# Designing a minibinder against bacterial phosphopantetheine adenylyltransferase

The starting design is a 69-residue minibinder that lays two helices against phosphopantetheine adenylyltransferase, a bacterial enzyme of coenzyme A synthesis. All structures and binding effects described here are computed, not measured.

Target sequence: MVRALFPGTFDPIHLGHIDIATRASRLFDEVVMAVYDKPLKNLMFSPDERISLVREAFKDNSKITVTGYSGLTVDFAHKIDAHVVVRGLRVFSDFEFEFRMALANQRLADDIETIALITAEQHTFLSSSTVREIAMLNGNVSSMVPPHVNSALRAKVINMGEQSLPNALRD

Starting design: SKEERRRRYAIRRRILRRIQRRYLVAYLEYLKEKGVSPSKLKKIKKRKMKVIKKIFKKIKKLDEEEEKQ

This is the structural model for those sequences.
């Protein structure tokens, strides 16, 4: 039994995340999508909203479960007996951030391996911040997110009105 | 084409292996700077490489299945 943890903010989940998680579910016996449940600056969706959007995306994949978490990722990994942390790499700039995070996690718990996976070519440019920015400008994100996430983005933008665009956060 | 897809999968695996090697090398250098003995470093490297190799064997098998689709 190998349980992998896929941590992130998922604000919102997009097709790149889904590609990575689906591939991970074929590599490992179980994948836990761990949605960080403490607010970060400029998040569009609440923790409960983000968890709900992620759950809906994987409702038909019994190998993927979804939960909220807070605190150190490695502490949560130990709590659920996960010794693999999965991260996606999409663009060159992701590598430096992911590298520093992987090293920090290893320093904290060297029994946990961070495994990088690469998305399909059509999703290589996707990031939650790009999705949010396009949605805030009333752009079409239907090729970037599942339909339920597209609907949630539209509803959120309507409720926000003509507000300043949020700053990008790494996913 | 089938040949093109096979090449793309192979390139992806090579990139991922390089990334995992960089994670491991950076961690071992950190431990060396913290004074971890050479024998302990070898043991840690061997343990981590065993896990990584097992995962990459699965990645290759999955890629080969997808190449046939």
């Amino acid at each position: 039994m190998v349980r992998a943890l896929f941590p992130g903010t998922f604000d919102p989940i997009h097709l790149g995340h889904i590609d990575i998680a689906t591939r991970a579910s074929r590599l490992f016996d179980e994948v836990v999508m761990a949605v960080y449940d403490k607010p970060l600056k400029n998040l569009m969706f609440s923790p409960d909203e983000r968890i709900s959007l992620v759950r809906e995306a994987f409702k038909d994949n019994s190998k993927i479960t979804v939960t909220g978490y807070s605190g150190l990722t490695v502490d949560f990994a130990h709590k659920i007996d996960a010794h693999v942390v999965v991260r996606g790499l999409r663009v060159f700039s992701d590598f430096e951030f992911e590298f520093r995070m992987a090293l920090a996690n290893q320093r904290l718990a060297d029994d946990i391996e961070t495994i990088a996976l690469i998305t399909a070519e059509q999703h290589t440019f996707l990031s939650s911040s790009t999705v949010r920015e396009i949605a805030m400008l009333n752009g079409n994100v239907s090729s970037m997110v599942p339909p339920h996430v597209n609907s949630a983005l539209r509803a959120k933008v309507i409720n926000m009105g003509e507000q300043s665009l949020p700053n990008a956060l790494r996913d | 084409s089938k040949e093109e897809r096979r090449r793309r999968y192979a390139i992806r695996r090579r990139i991922l292996r390089r990334i995992q090697r960089r994670y491991l090398v950076a961690y071992l250098e950190y431990l060396k700077e913290k004074g971890v003995s050479p024998s302990k470093l070898k043991k840690i490297k061997k343990r981590k490489m065993k896990v990584i190799k097992k995962i990459f064997k699965k990645i290759k098998k999955l890629d080969e299945e997808e190449e046939k689709q």

Binder helix 1 runs along the target's T114–I118 strand and the helix bearing F95, F99 and R107. Binder helix 2 meets target D110 and E113, crosses L27 and F28, and ends in salt bridges to R23 and R26.

Each design changes the parent sequence, meaning the best so far, and is compared with it.

## Design 1: L62V

Problem: Binder L62, in helix 2, packs against target R23, R26 and L27. What does a shorter side chain do?

Solution: The design is predicted to bind better and becomes the parent sequence. V62 keeps target R26 and L27, which binder E66 and K58, respectively, now also pack against. A compact residue may let its neighbours settle closer.

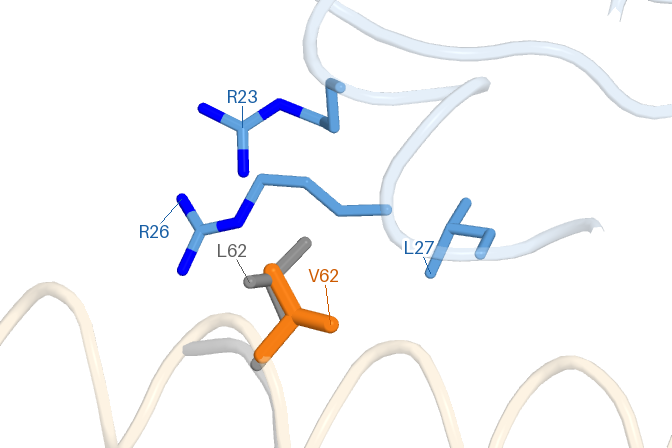
L62V beside target R23, R26 and L27, with the old side chain gray, the new one orange and target residues blue. Each close-up shows one of several predicted models, with close polar atoms joined by dashes; the description keeps to bonds found in a majority of the models.

## Design 2: R12H/I19Y/E66D

Problem: Binder R12 touches target I118 near the like-charged R23, I19 contacts target L89 and F95, and E66 pairs with target R23 and R26. How does replacing them fare?

Solution: It ranks far lower. H12 removes the charge repulsion, Y19 adds packing and backbone hydrogen bonds, and D66 keeps the salt bridges. Binder R22 loses target F95 and binder Y23 loses target T114, but no single cause stands out.

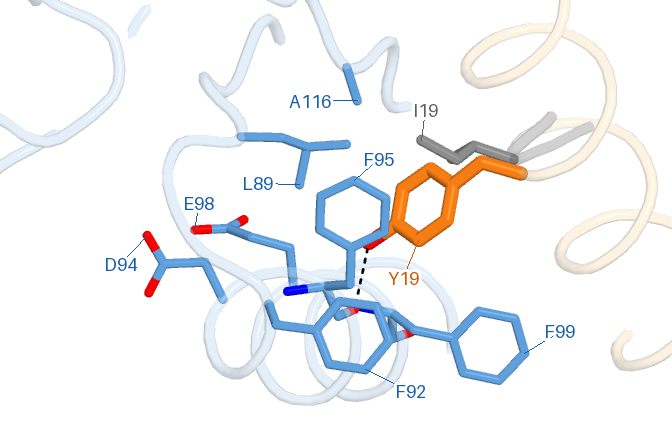
I19Y with target L89, F95, F99 and A116.

## Design 3: R8K/Y9E/Y27S

Problem: Binder R8 and Y9 only graze the target, while Y27 lies against target L103, Q106 and R107 and hydrogen-bonds to D110. What follows from these changes?

Solution: The design underperforms badly in silico, with no reliable placement. Losing the well-connected Y27 ring is a plausible cause, though untested alone.

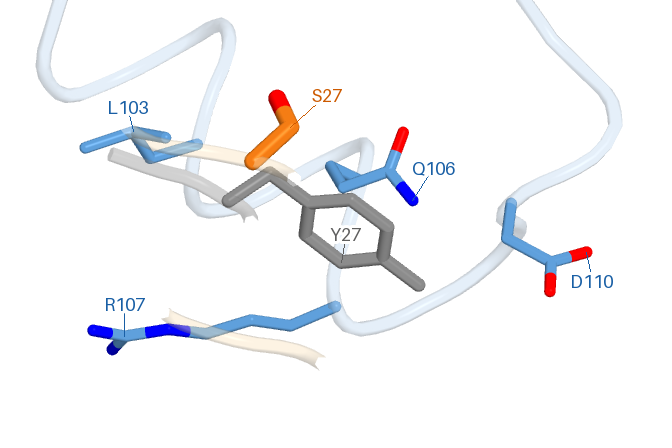
Y27S with target L103, Q106, R107 and D110.

## Design 4: Y30Q

Problem: Binder Y30, in helix 1, rests on target R107. Can glutamine stand in?

Solution: The change is predicted to weaken binding greatly. Q30 merely brushes target L103 and R107, and binder Y27 loses R107 too. An aromatic face probably suits the arginine better than a flexible amide does.

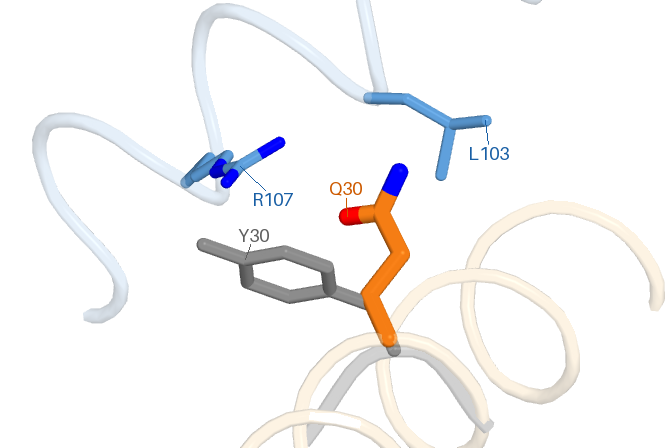
Y30Q with target L103 and R107.

## Design 5: V62W

Problem: Binder V62 sits against target R26 and L27. What happens with tryptophan?

Solution: It ranks far lower, and its position on the target becomes uncertain. Since valine also outranks leucine, this site probably has little room.

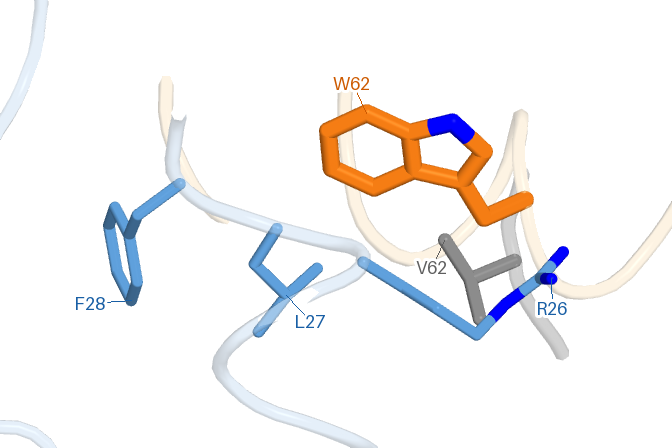
V62W with target R26, L27 and F28.

## Design 6: L16I/R22V/V62Q

Problem: Binder L16 covers target A116–I118, R22 touches target F95, and V62 meets target R26 and L27. How do these replacements compare?

Solution: Predicted binding is much worse. I16 loses target A116, and V22 shifts to F99. Q62 keeps its partners, but binder D63 loses its salt bridge to target R23. Poorer packing and a polar group beside target L27 may both contribute.

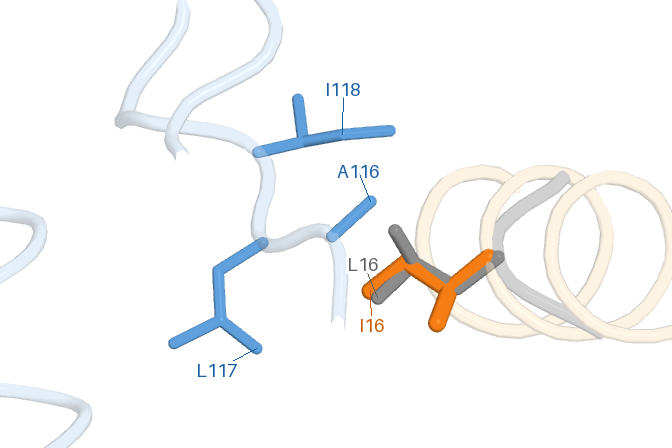
L16I with target A116, L117 and I118.

## Design 7: I19V/Q20Y/E66Q

Problem: Binder I19 contacts target L89 and F95, Q20 touches target I115 and hydrogen-bonds to the T114 backbone, and E66 pairs with target R23 and R26. What do these changes do?

Solution: They are predicted to be very damaging, leaving no dependable pose. Reduced packing, a bulky ring against the strand and a lost negative charge are all possible causes.

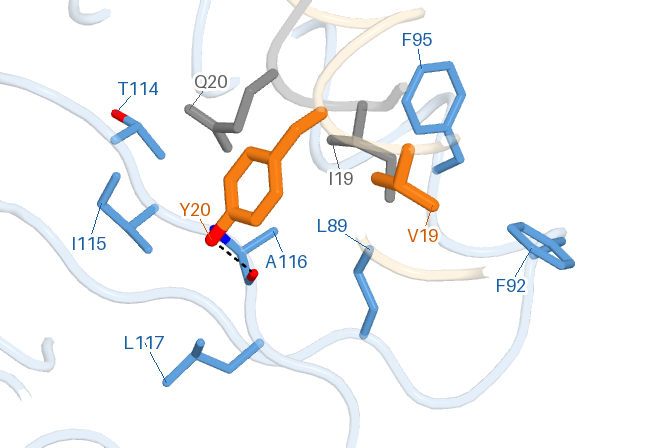
Q20Y and I19V with target L89, F95 and T114–L117.

## Design 8: A26S

Problem: Binder A26 faces target F99 and L103. Does adding a hydroxyl matter?

Solution: The change is predicted to be tolerated, ranking about level, and is not carried forward. S26 keeps target L103 while binder R22 picks up F99, perhaps compensating for the contact serine gives up.

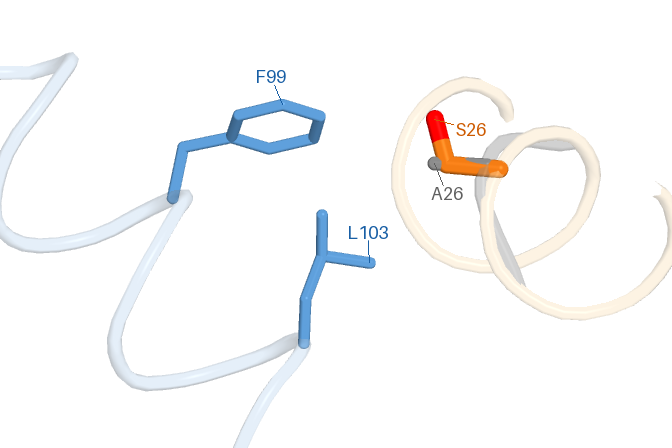
A26S with target F99 and L103.

## Design 9: L16S/Q20R/I52Q

Problem: Binder L16 and Q20 line the target's T114–I118 strand, and I52 scarcely reaches target E113. How does a more polar set fare?

Solution: It ranks far lower and cannot be placed with confidence. Disturbing both strand contacts at once seems a likelier cause than changing the peripheral I52.

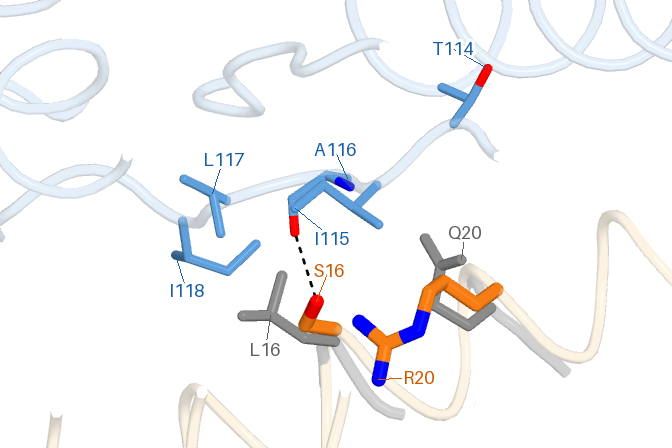
L16S and Q20R with target T114–I118.

## Design 10: R12W/Y23A/K58L

Problem: Binder R12 touches target I118, Y23 packs against target F99, A102 and T114, and K58 lies on target L27. What do hydrophobic replacements do?

Solution: The design is predicted to bind much worse, without a trustworthy pose. Alanine may leave a hollow where Y23 sat, although the other changes could share the blame.

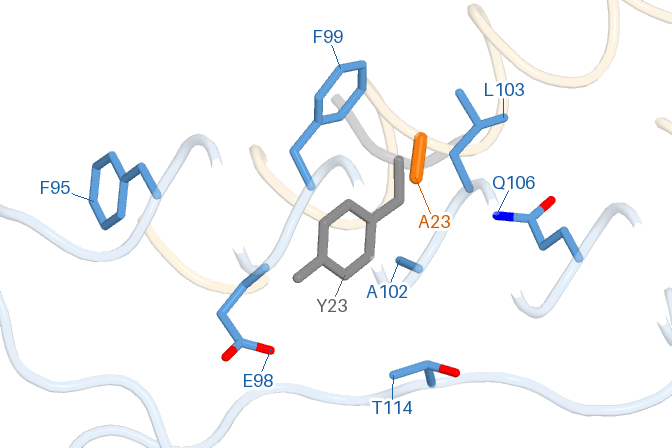
Y23A with target F99, A102 and T114.

## Design 11: L16H/I19Y/Y23M

Problem: In helix 1, binder L16 covers target A116–I118, I19 meets target L89 and F95, and Y23 meets target F99, A102 and T114. What comes of changing them together?

Solution: The design outperforms the parent sequence in silico and replaces it. H16 trades packing for a hydrogen bond to the target A116 backbone. Y19 extends to target F99 and A116 and hydrogen-bonds to the E98 and F99 backbone, while M23 keeps F99 and A102.

Y19 fared poorly alongside binder Y23 in design 2, so flexible methionine may make room for it. Both designs carry other changes, so this remains an inference.

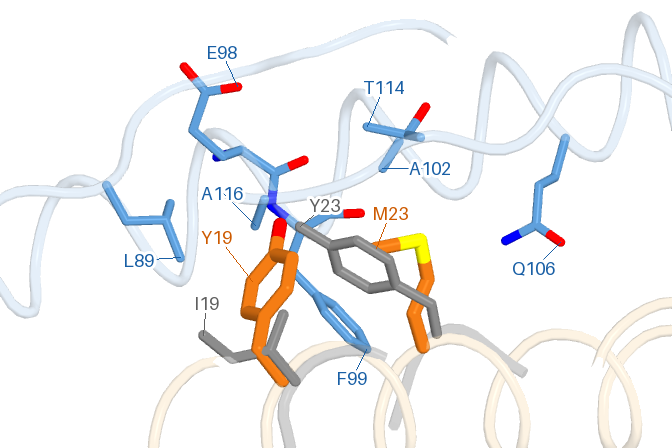
I19Y and Y23M with target L89, E98, F99, A102 and A116.

## Design 12: H16L/Y19F/M23R

Problem: Binder H16 and Y19 hydrogen-bond to the target backbone, and M23 contacts target F99 and A102. How do leucine, phenylalanine and arginine compare?

Solution: The design ranks lower. L16 restores strand packing, and binder R23 gains a salt bridge to target E113. However, F19 lacks the hydrogen-bonding hydroxyl, and binder Q20 and K48 lose hydrogen bonds to target A116 and Q106, respectively. These losses may outweigh the gains.

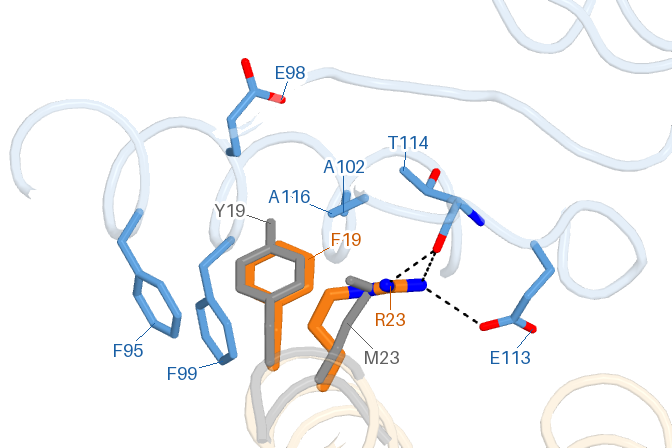
Y19F and M23R with target F95, E98, F99, A102 and E113.

## Design 13: Q20H

Problem: Binder Q20 hydrogen-bonds to the backbone of target T114 and A116 and touches I115. Can histidine do the same job?

Solution: The change is predicted to weaken binding sharply. Yet H20 keeps those bonds, and binder H16 gains contacts with target L117 and I118. The contacts do not explain the drop.

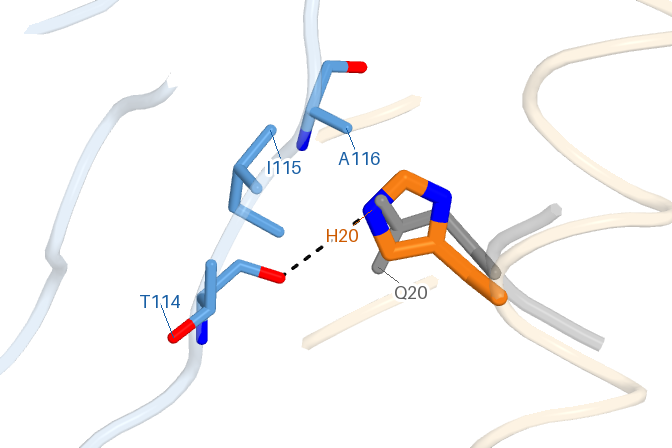
Q20H with target T114, I115 and A116.

## Design 14: Y30W

Problem: Binder Y30 lies on target R107. What does a larger ring do?

Solution: Predicted binding is essentially unchanged, and the parent sequence stays. W30 still packs against target R107. Together with the glutamine result, this suggests that an aromatic face matters more than which ring supplies it.

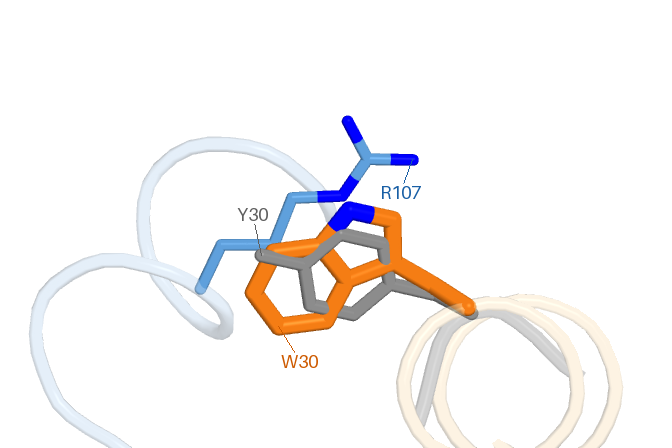
Y30W with target R107.

## Design 15: R12H

Problem: Binder R12 touches target I118 and sits near the positive target R23. What does histidine alone do here?

Solution: It underperforms in silico. H12 keeps target I118 and removes the repulsion, and binder D63 regains its salt bridge to target R23, so the contacts leave the result unexplained. This change may also have contributed to design 2's decline.

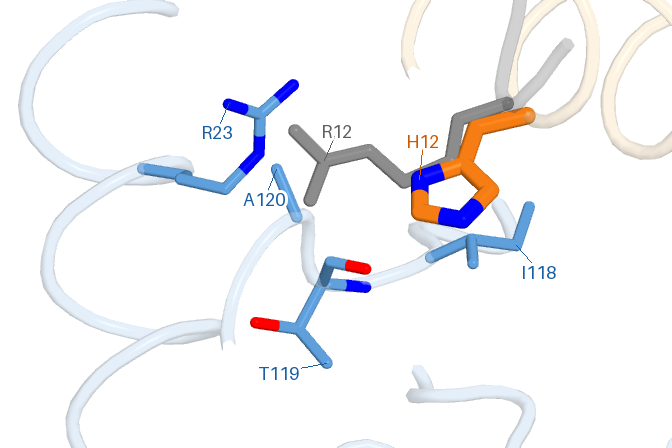
R12H with target R23 and I118–A120.

## Design 16: H16L/Q20H/E66D

Problem: Binder H16 and Q20 hydrogen-bond to the target strand, and E66 pairs with target R26. How does this combination fare?

Solution: It ranks about the same and is not kept. L16 packs along target A116–I118, H20 hydrogen-bonds to A116, and binder D63 and D66 both reach target R23. The penalty of Q20H alone disappears, so its effect apparently depends on binder position 16, position 66 or both.

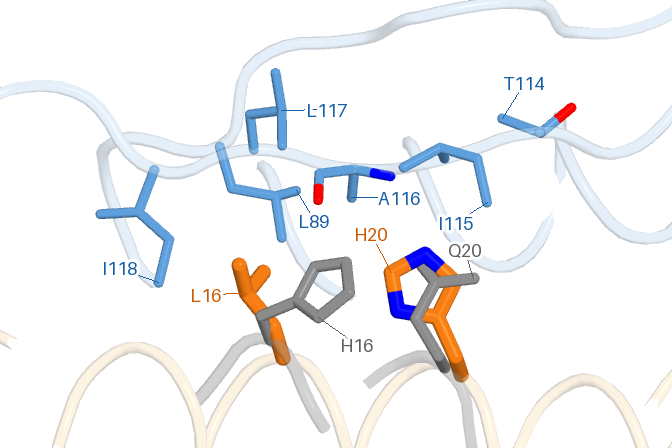
Q20H and H16L with target T114–I118.

## Design 17: Y27H/K48R/I55V

Problem: Binder Y27 and K48 both engage target Q106 and D110, K48 also pairs with E113, and I55 contacts target F28 and I115. What do these fairly conservative changes do?

Solution: They are predicted to be strongly damaging. H27 retains only target Q106, and R48 also lets go of D110, while V55 keeps its partners. A weakened network around target D110 is a likely reason.

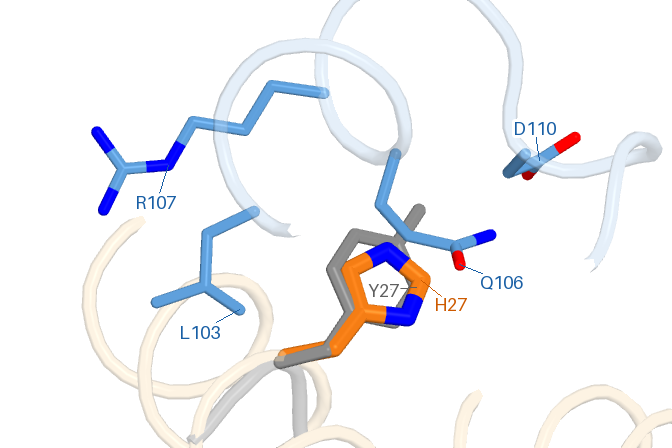
Y27H with target L103, Q106, R107 and D110.

## Design 18: R12E/M23L/K48R

Problem: Binder R12 touches target I118 near R23, M23 meets target F99 and A102, and K48 links target Q106, D110 and E113. What follows from a charge reversal and two similar replacements?

Solution: The design ranks far lower, with no convincing pose. Histidine at 12 was already unfavorable, and K48R also appears in design 17, but the cause cannot be isolated.

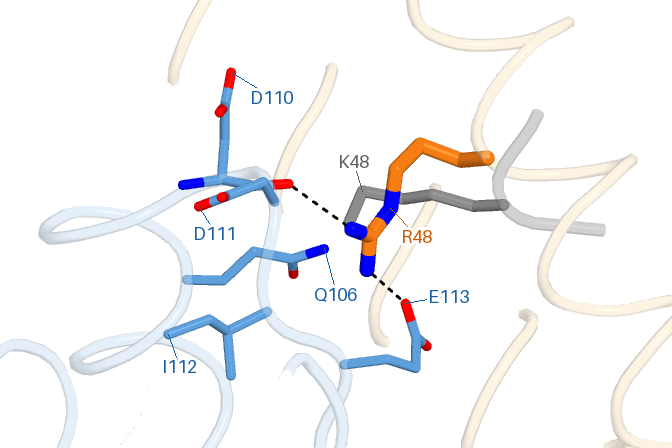
K48R with target Q106 and D110–E113.

## Design 19: Y30L/I55F/I59R

Problem: Binder Y30 rests on target R107, I55 on target F28 and I115, and I59 on target L27 and L117. How do these replacements fare?

Solution: Predicted binding is far worse, and the placement is unreliable. Position 30 loses its ring, while extra bulk and a positive charge enter a hydrophobic patch. Any of these could be responsible.

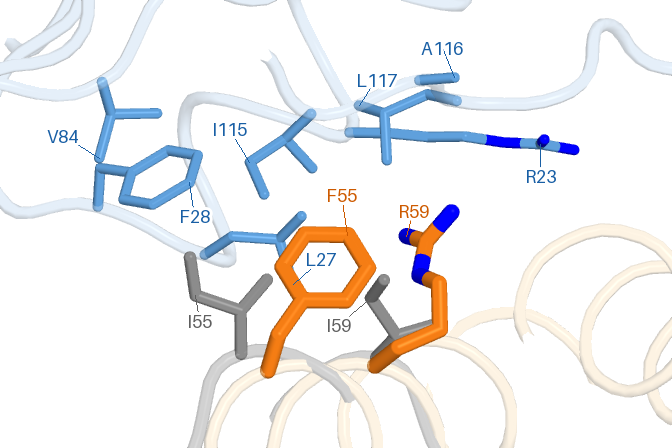
I55F and I59R, overlaid on the parent sequence's pose, with target L27, F28, I115 and L117.

## The best design

Design 11 is best overall, carrying L16H/I19Y/Y23M/L62V. It is predicted to bind better than the start and has a confidently modelled interface.

Final sequence: SKEERRRRYAIRRRIHRRYQRRMLVAYLEYLKEKGVSPSKLKKIKKRKMKVIKKIFKKIKKVDEEEEKQ

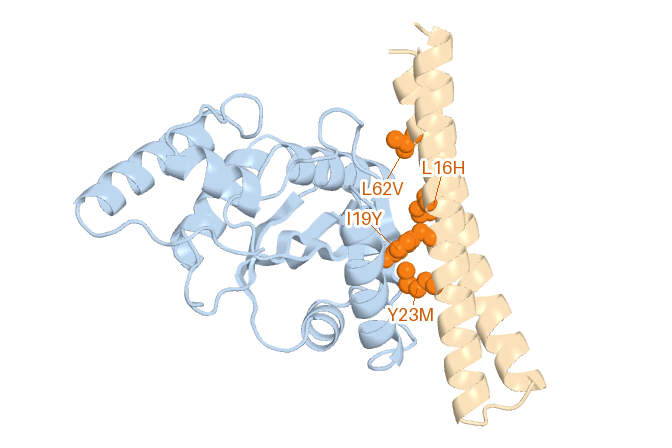
The whole final complex, with the target pale blue, the binder pale orange and side chains that differ from the start as orange spheres.

## What this target wants

Along helix 1, the predictions favor binder H16 and Q20 hydrogen-bonding to the target's T114–A116 backbone, with Y19 and M23 filling the hydrophobic surface around target F99. H16, Y19 and M23 are supported only as a set. The predictions also favor arginine over histidine at binder position 12, a small residue at 26, and tyrosine or tryptophan at 30 against target R107.

Binder Y27 and K48 hold target Q106 and D110, binder I55 and I59 cover the patch around target L27 and F28, and an acidic residue at 66 meets target R26. These roles rest on modelled contacts and combined changes. A single change more directly supports compact valine at binder position 62.

The predictions argue against bulk at binder position 62, loss of the ring at 30, Q20H on its own, and combinations that disrupt the network around target D110. Extra contacts or the removal of a nearby like charge do not by themselves ensure better predicted binding.